The target is an HTH luxR-type domain-containing protein from Eubacteriales.

Target sequence: MRLGKYLSSLTKPELEELRELLNLSDDEMPVFEELSHGRSKVCVADNCKISVSTVNNRIKSIRTKINKL

Starting nanobody, numbered sequentially along its chain: QVQLQESGGGLVQAGGSLRLSCAASGHTVIIITVGWFRQAPGKEREFVGAIGWRDGSTSYADSVKDRFTISRDNAKNTVYLEMNNLKPEDTAVYYCAAGNILGARVDDAELYKYWGQGTQVTVSS

The predicted pose of the binder on its target:
Amino acid sequence: MRLGKYLSSLTKPELEELRELLNLSDDEMPVFEELSHGRSKVCVADNCKISVSTVNNRIKSIRTKINKL
Amino acid sequence: QVQLQESGGGLVQAGGSLRLSCAASGHTVIIITVGWFRQAPGKEREFVGAIGWRDGSTSYADSVKDRFTISRDNAKNTVYLEMNNLKPEDTAVYYCAAGNILGARVDDAELYKYWGQGTQVTVSS
Repeated sequence: MRLGKYLSSLTKPELEELRELLNLSDDEMPVFEELSHGRSKVCVADNCKISVSTVNNRIKSIRTKINKL
Repeated sequence: QVQLQESGGGLVQAGGSLRLSCAASGHTVIIITVGWFRQAPGKEREFVGAIGWRDGSTSYADSVKDRFTISRDNAKNTVYLEMNNLKPEDTAVYYCAAGNILGARVDDAELYKYWGQGTQVTVSS
């Protein structure tokens, strides 16, 4: 399952619980929030003012943190 | 962060049916997949089937396909394994496992972090 599909399937209380379990960096938090709204990688990159490559790196970092839970 | 408890095992005649339960508690938001595995004495642990925690998608080992059904009760945080037309070769300890697998490899036990204690299923001829 892709990270964006997982995050966008969560209710607001579930998202808050997940955020409390994760120690997201300042760089990761905006990408996490955009993905939770179901936005594409290109849209995330545009809204966050970063490259798609940087979005991919943030996604990889967030996936790693989720997998360690 | 997640606890799993199997129940419903027992002794059953060949051709019979049995329903196992796997109750999840703790931080269930982190569960992506619940898998069922089994292990007979002297054998390696074997994948039985899995269900996507949120989308309900299922997959099954060929040996149990069309005989076993996995389902989830959303209200109870519980996954079920319905076993029909049981055979002596289905005799094993059955384990449920939960993982945060964001990929497609649901049959790999190493990708499951949380495990129940197991429940014995014995099928007599």

Every structure and every effect on binding described here comes from computation, not from an experiment.

## Trial 1: position 113

Is the predicted effect on affinity of K to L at position 113, in the binder's CDR3 loop, positive, negative or null?

Result: Negative. K113 hydrogen-bonds to the backbone of target K68 and L69 and rests against L69. A leucine side chain cannot make those bonds and only grazes target N67 and L69. Binder Y114 gains packing against L69, apparently too little to compensate, so lysine stays.

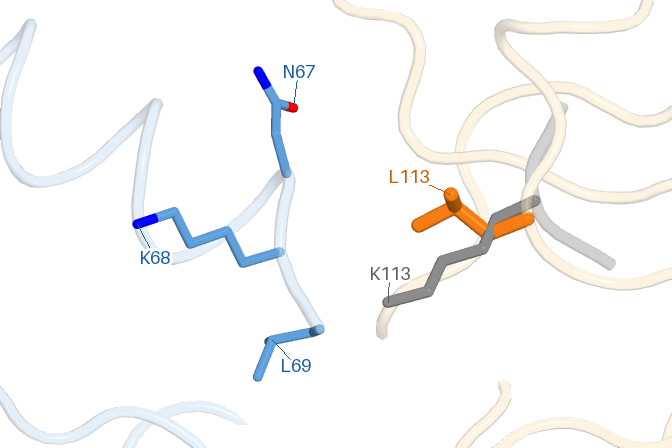
K to L at position 113 beside target N67, K68 and L69, with the old side chain gray, the new one orange and target residues blue. The close-ups each come from a single predicted structure, whose polar contacts are dashed; some don't hold up in repeat predictions, and the text doesn't count them.

## Trial 2: positions 32 and 103

Would I to P at position 32 in CDR1, with G to Q at position 103 in CDR3, make the binder better?

Result: Probably not; it looks far worse. Binder I32 and L102 both lose their packing against target Y6, although binder I101 now meets target Y6 and I66. Neither new residue holds a lasting contact. This trial alone cannot divide the blame, and both mutations are dropped.

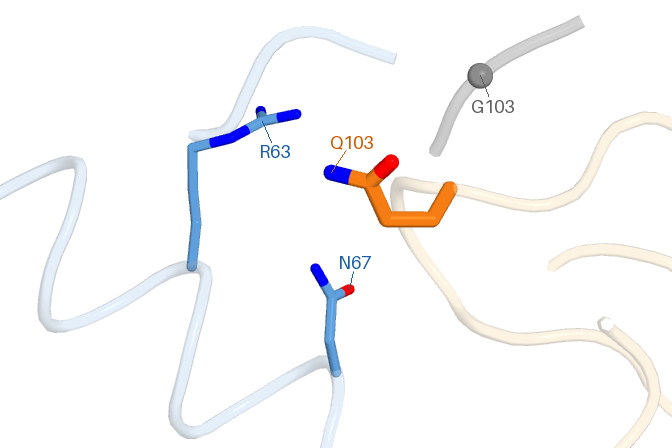
G to Q at position 103 near target R63 and N67, with the old binder laid onto the new pose.

## Trial 3: position 101

Is I to N at position 101, in CDR3, expected to compromise binding?

Result: No, it strengthens predicted binding. The isoleucine has no consistent partner, whereas asparagine settles against target N67. A small polar amide may sit comfortably beside another amide. The mutation becomes part of the best design so far.

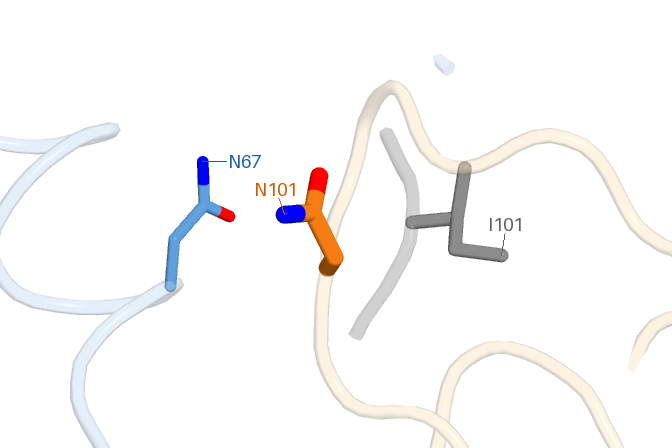
I to N at position 101, beside target N67.

## Trial 4: position 29

Does V to H at position 29, in CDR1, raise modelled affinity, lower it or leave it alone?

Result: It lowers it sharply. V29 nestles against target L10, E14 and E17 while its backbone hydrogen-bonds to target Y6. With histidine, the binder cannot be placed reliably, so its new contacts are unknown. The larger, more polar ring may not fit where valine does. Valine stays.

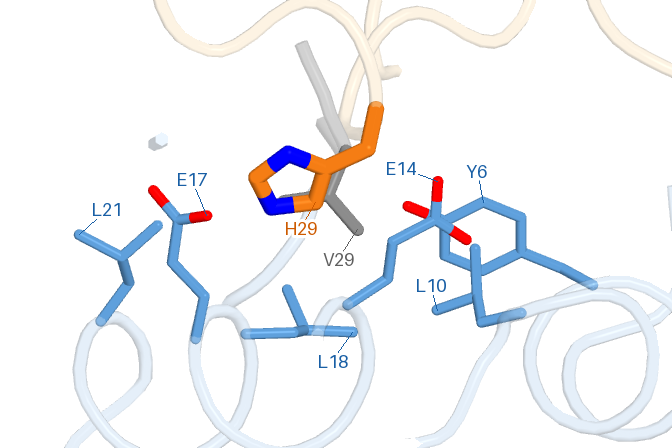
V to H at position 29, among target Y6, L10, E14, E17, L18 and L21.

## Trial 5: position 32

Would I to P at position 32, on its own, improve the binder?

Result: Probably not; it looks much worse and is discarded. Isoleucine lies against the ring of target Y6, which proline hardly reaches. CDR3 changes too: packing with target N67 passes from binder N101 to N100, and a backbone hydrogen bond with target M1 passes from binder L102 to G103. Lost nonpolar contact with Y6 is a likely cause, perhaps compounded by proline's constrained backbone.

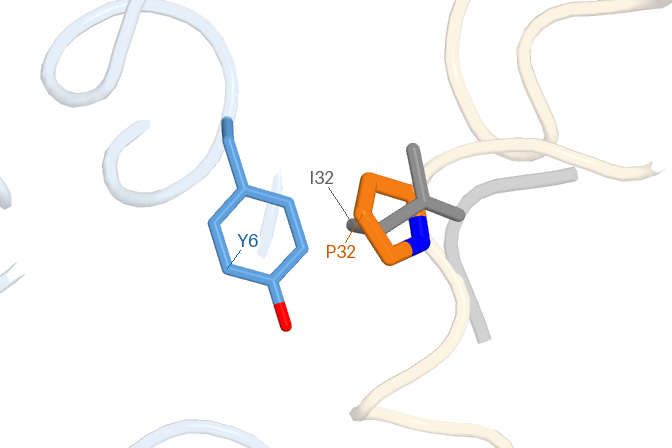
I to P at position 32, next to target Y6.

## Trial 6: position 32 again

Does I to R at position 32 compromise predicted binding?

Result: Yes, severely. Arginine is long and charged, and it only brushes target Y6, with no new contact in return. Since two residues as different as proline and arginine both loosen this contact, the snug nonpolar fit of isoleucine is probably what matters. I32 is retained.

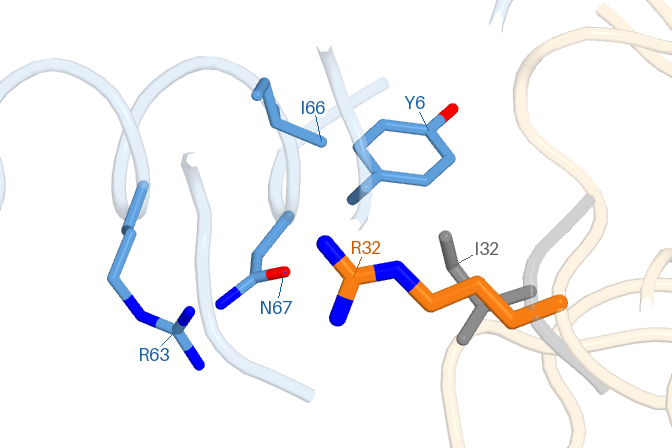
I to R at position 32, with target Y6, R63, I66 and N67.

## Trial 7: position 99

Is the computed effect on affinity of G to L at position 99, in CDR3, positive, negative or null?

Result: Positive. Neither residue stays in contact with the target, so contacts do not explain the gain. Leucine allows less backbone freedom than glycine and might steady the loop, but that is conjecture. L99 joins N101 in the best design so far.

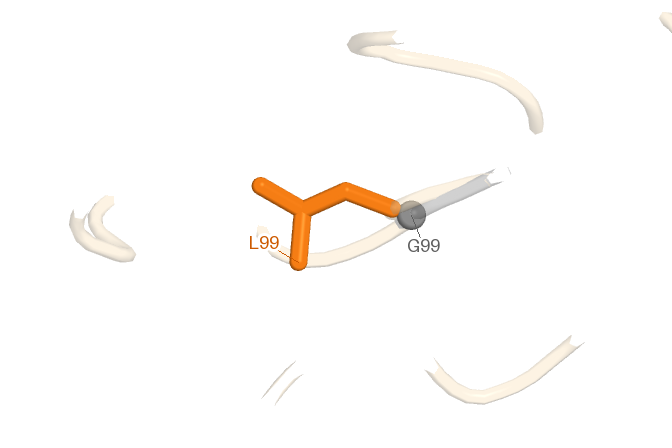
G to L at position 99, with no target residue close enough to be drawn.

## Trial 8: position 30

Would I to F at position 30, in CDR1, make a better binder?

Result: Probably not; it looks far worse. I30 leans on target L69, and phenylalanine keeps that contact while also reaching target L21. The contacts alone do not account for the loss, though a bulky, flat ring may fit awkwardly between these leucines. Touching more of the target is no guarantee of improvement, and isoleucine stays.

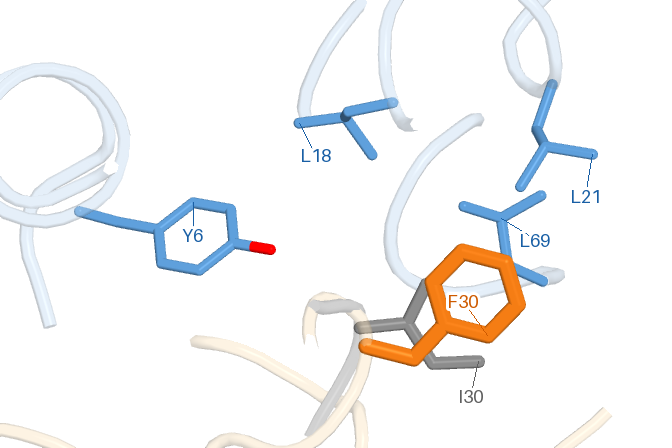
I to F at position 30, near target Y6, L18, L21 and L69.

## Trial 9: position 30 again

Is I to R at position 30 predicted to compromise binding?

Result: Yes, badly. Arginine only skims target L21 and L69. Elsewhere, binder H27 loses its packing with target L21, binder L102 loses its packing with target M1, and binder Y114 loses its hydrogen bond to the L69 backbone. A charge beside this nonpolar patch seems to unsettle the wider interface, and the mutation is dropped.

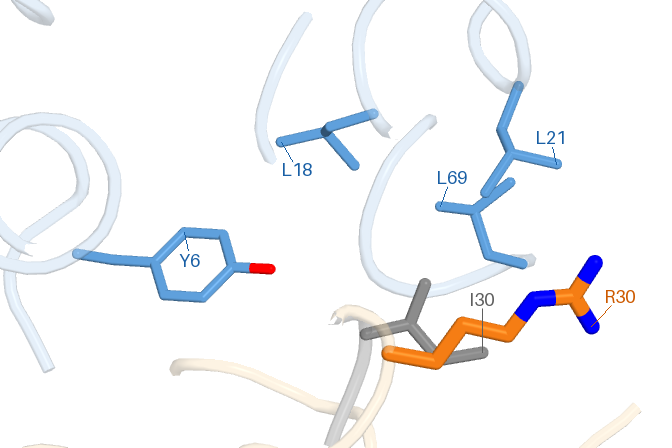
I to R at position 30, near target Y6, L18, L21 and L69.

## Trial 10: positions 113 and 114

Do K to S at position 113 and Y to L at position 114, both in CDR3, raise predicted affinity, lower it or leave it unchanged?

Result: They lower it greatly. K113 hydrogen-bonds to the backbone of target K68 and L69, and Y114 to that of L69. Neither replacement keeps hold of the target: serine is probably too short, and leucine has no side-chain donor. Their separate costs are unknown, and neither is kept.

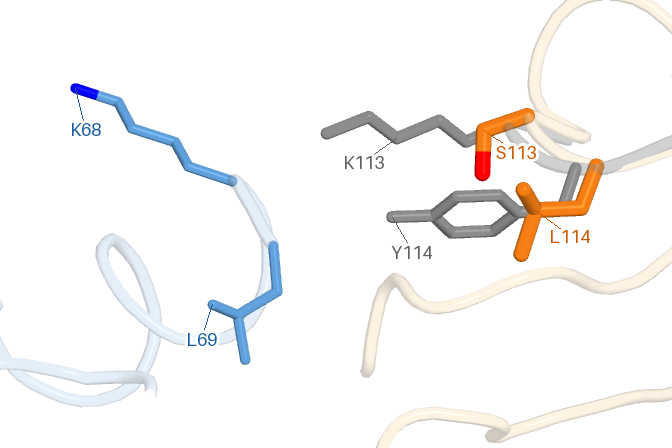
K to S at position 113 and Y to L at position 114, beside target K68 and L69.

## Trial 11: position 101 revisited

Would N to I at position 101, restoring the starting residue, make the binder better?

Result: Probably not; it looks about unchanged. Isoleucine still touches target N67 but gives up the hydrogen bond that asparagine now makes there. Meanwhile, the backbone of binder L102 trades a hydrogen bond with target M1 for one with target R63. With binder L99 present, asparagine's earlier advantage no longer shows, suggesting that it depends on the surrounding loop. N101 stays.

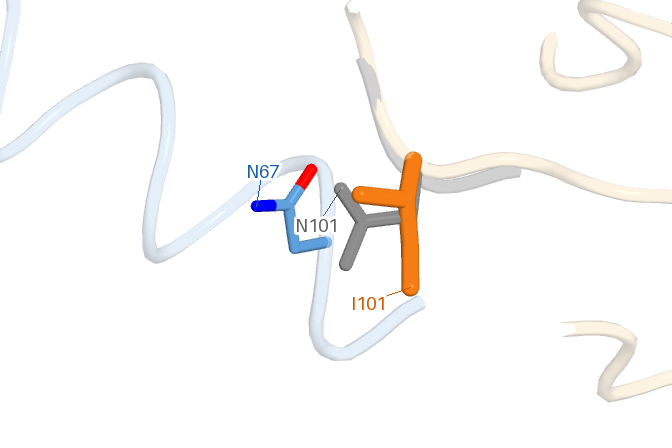
N to I at position 101, beside target N67.

## Trial 12: positions 30 and 102

Do I to Q at position 30 in CDR1 and L to M at position 102 in CDR3 compromise modelled binding?

Result: Yes, heavily. Yet Q30 still meets target L69, and M102 keeps leucine's backbone hydrogen bonds and its packing against target L3, Y6, R63 and I66. Only the packing with target M1 disappears, which hardly explains so large a drop. Polar glutamine or flexible methionine could be responsible. Neither is tested alone, and both are discarded.

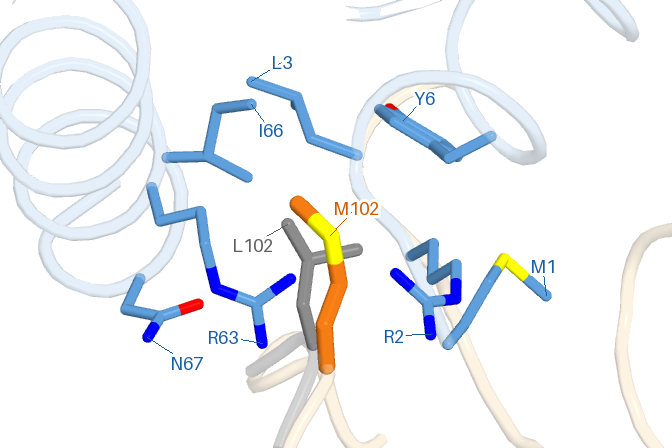
L to M at position 102, among target M1, R2, L3, Y6, R63, I66 and N67.

## Trial 13: position 102

Is the expected effect on affinity of L to W at position 102 positive, negative or null?

Result: Strongly negative. Tryptophan touches the same target residues as leucine (M1, L3, Y6, R63 and I66), but its backbone no longer hydrogen-bonds to target M1 or N67. The large ring may hold the loop away from those partners. Binder R54 gains contact with target Y6, which does not rescue the design, so leucine stays.

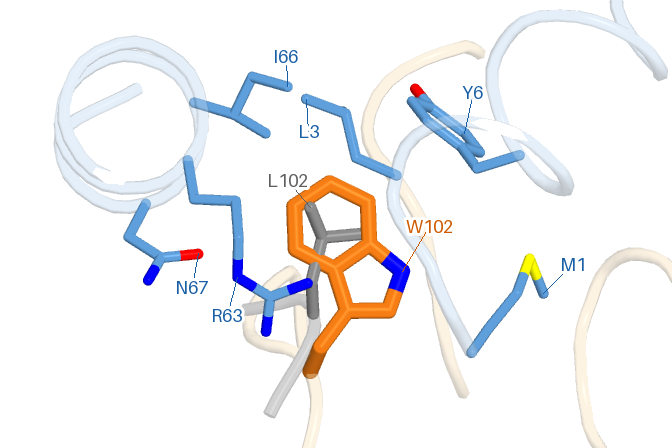
L to W at position 102, among target M1, L3, Y6, R63, I66 and N67.

## Trial 14: positions 33 and 103

Would T to A at position 33 in CDR1, with G to D at position 103 in CDR3, improve the binder?

Result: Probably, yes. Glycine scarcely reaches target R63, whereas negatively charged aspartate forms a salt bridge with it and a hydrogen bond to target N67. Position 33 has no stable target contact before or after. The new polar bonds are a plausible explanation, but neither mutation is isolated, so the credit belongs to the pair. Both enter the best design so far.

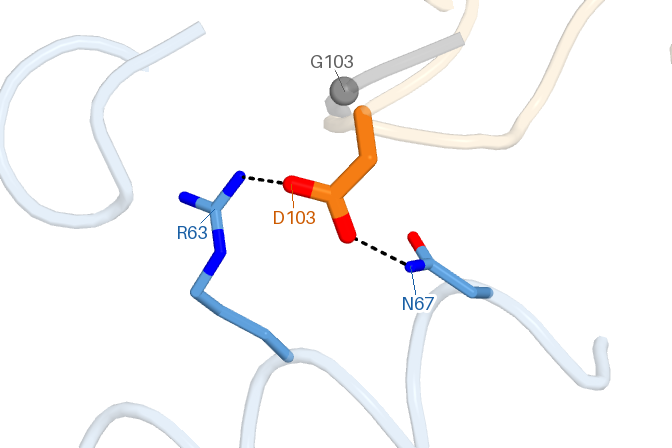
G to D at position 103, beside target R63 and N67.

## Trial 15: positions 29 and 102

Are V to I at position 29 and L to G at position 102 expected to compromise binding?

Result: Yes, predicted binding is far weaker. V29 normally fits against target L10, E14 and E17, and L102 against target M1, Y6, R63 and I66. The mutant's placement is too uncertain to assign contacts. Glycine removes a well-connected side chain, while isoleucine adds bulk at a possibly tight site. Either could do harm, and neither is kept.

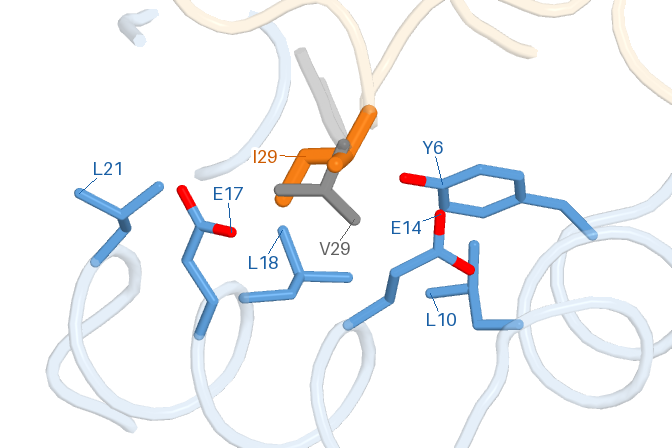
V to I at position 29, among target Y6, L10, E14, E17, L18 and L21.

## Trial 16: position 101 again

Is the predicted effect on affinity of N to L at position 101 positive, negative or null?

Result: Negative. Leucine still rests on target N67, but the hydrogen bonds to it from binder positions 101 and 103 vanish, as does the salt bridge between binder D55 and target K5. Binder L102 gains packing with target L3, and D103 bonds to the backbone of target M1. Since nonpolar isoleucine is tolerated in trial 11, asparagine may matter more once D103 is present, or leucine's shape may fit less well. N101 stays.

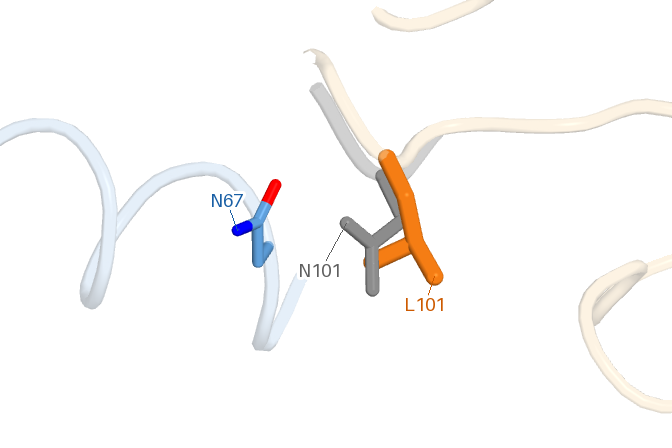
N to L at position 101, beside target N67.

## Which design comes out best?

The design from trial 14 is the best overall, and is predicted to bind far better than the starting nanobody. It carries T to A at position 33, G to L at position 99, I to N at position 101 and G to D at position 103.

Final sequence: QVQLQESGGGLVQAGGSLRLSCAASGHTVIIIAVGWFRQAPGKEREFVGAIGWRDGSTSYADSVKDRFTISRDNAKNTVYLEMNNLKPEDTAVYYCAALNNLDARVDDAELYKYWGQGTQVTVSS

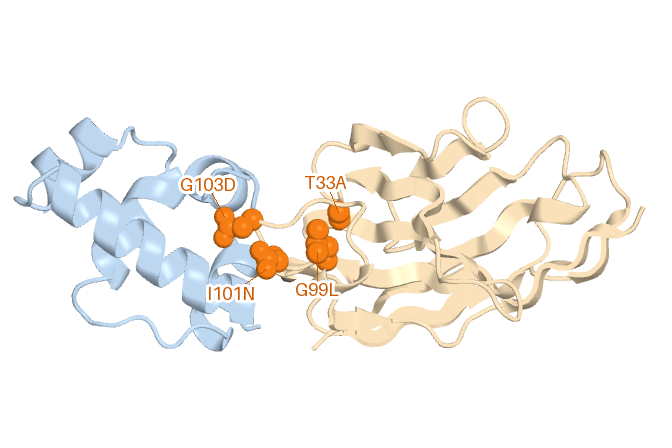
The whole final complex, with the target pale blue, the binder pale orange and the side chains that differ from the start as orange spheres.

## What does this target want from a binder?

The predictions favor branched, nonpolar side chains of closely matched size at the heart of the interface: binder V29 against target L10, E14 and E17, binder I30 against target L69, binder I32 against target Y6, and binder L102 among target M1, Y6, R63 and I66.

Around these, they favor polar partners. Binder K113 and Y114 hydrogen-bond to the backbone at the target's C-terminal end. Binder N101 engages target N67, with a benefit that varies with its neighbors. Acidic D103, favored together with A33, pairs with target R63, and binder L99 helps without steady contact. Binder H27, R54, D55 and N100 make polar contacts with target E17, E14, K5 and L69 respectively, though no trial tests them.

The predictions argue against bulky rings at positions 29, 30 and 102, arginine at 30 or 32, proline at 32, and removing the hydrogen-bonding side chain at 113, alone or together with that at 114.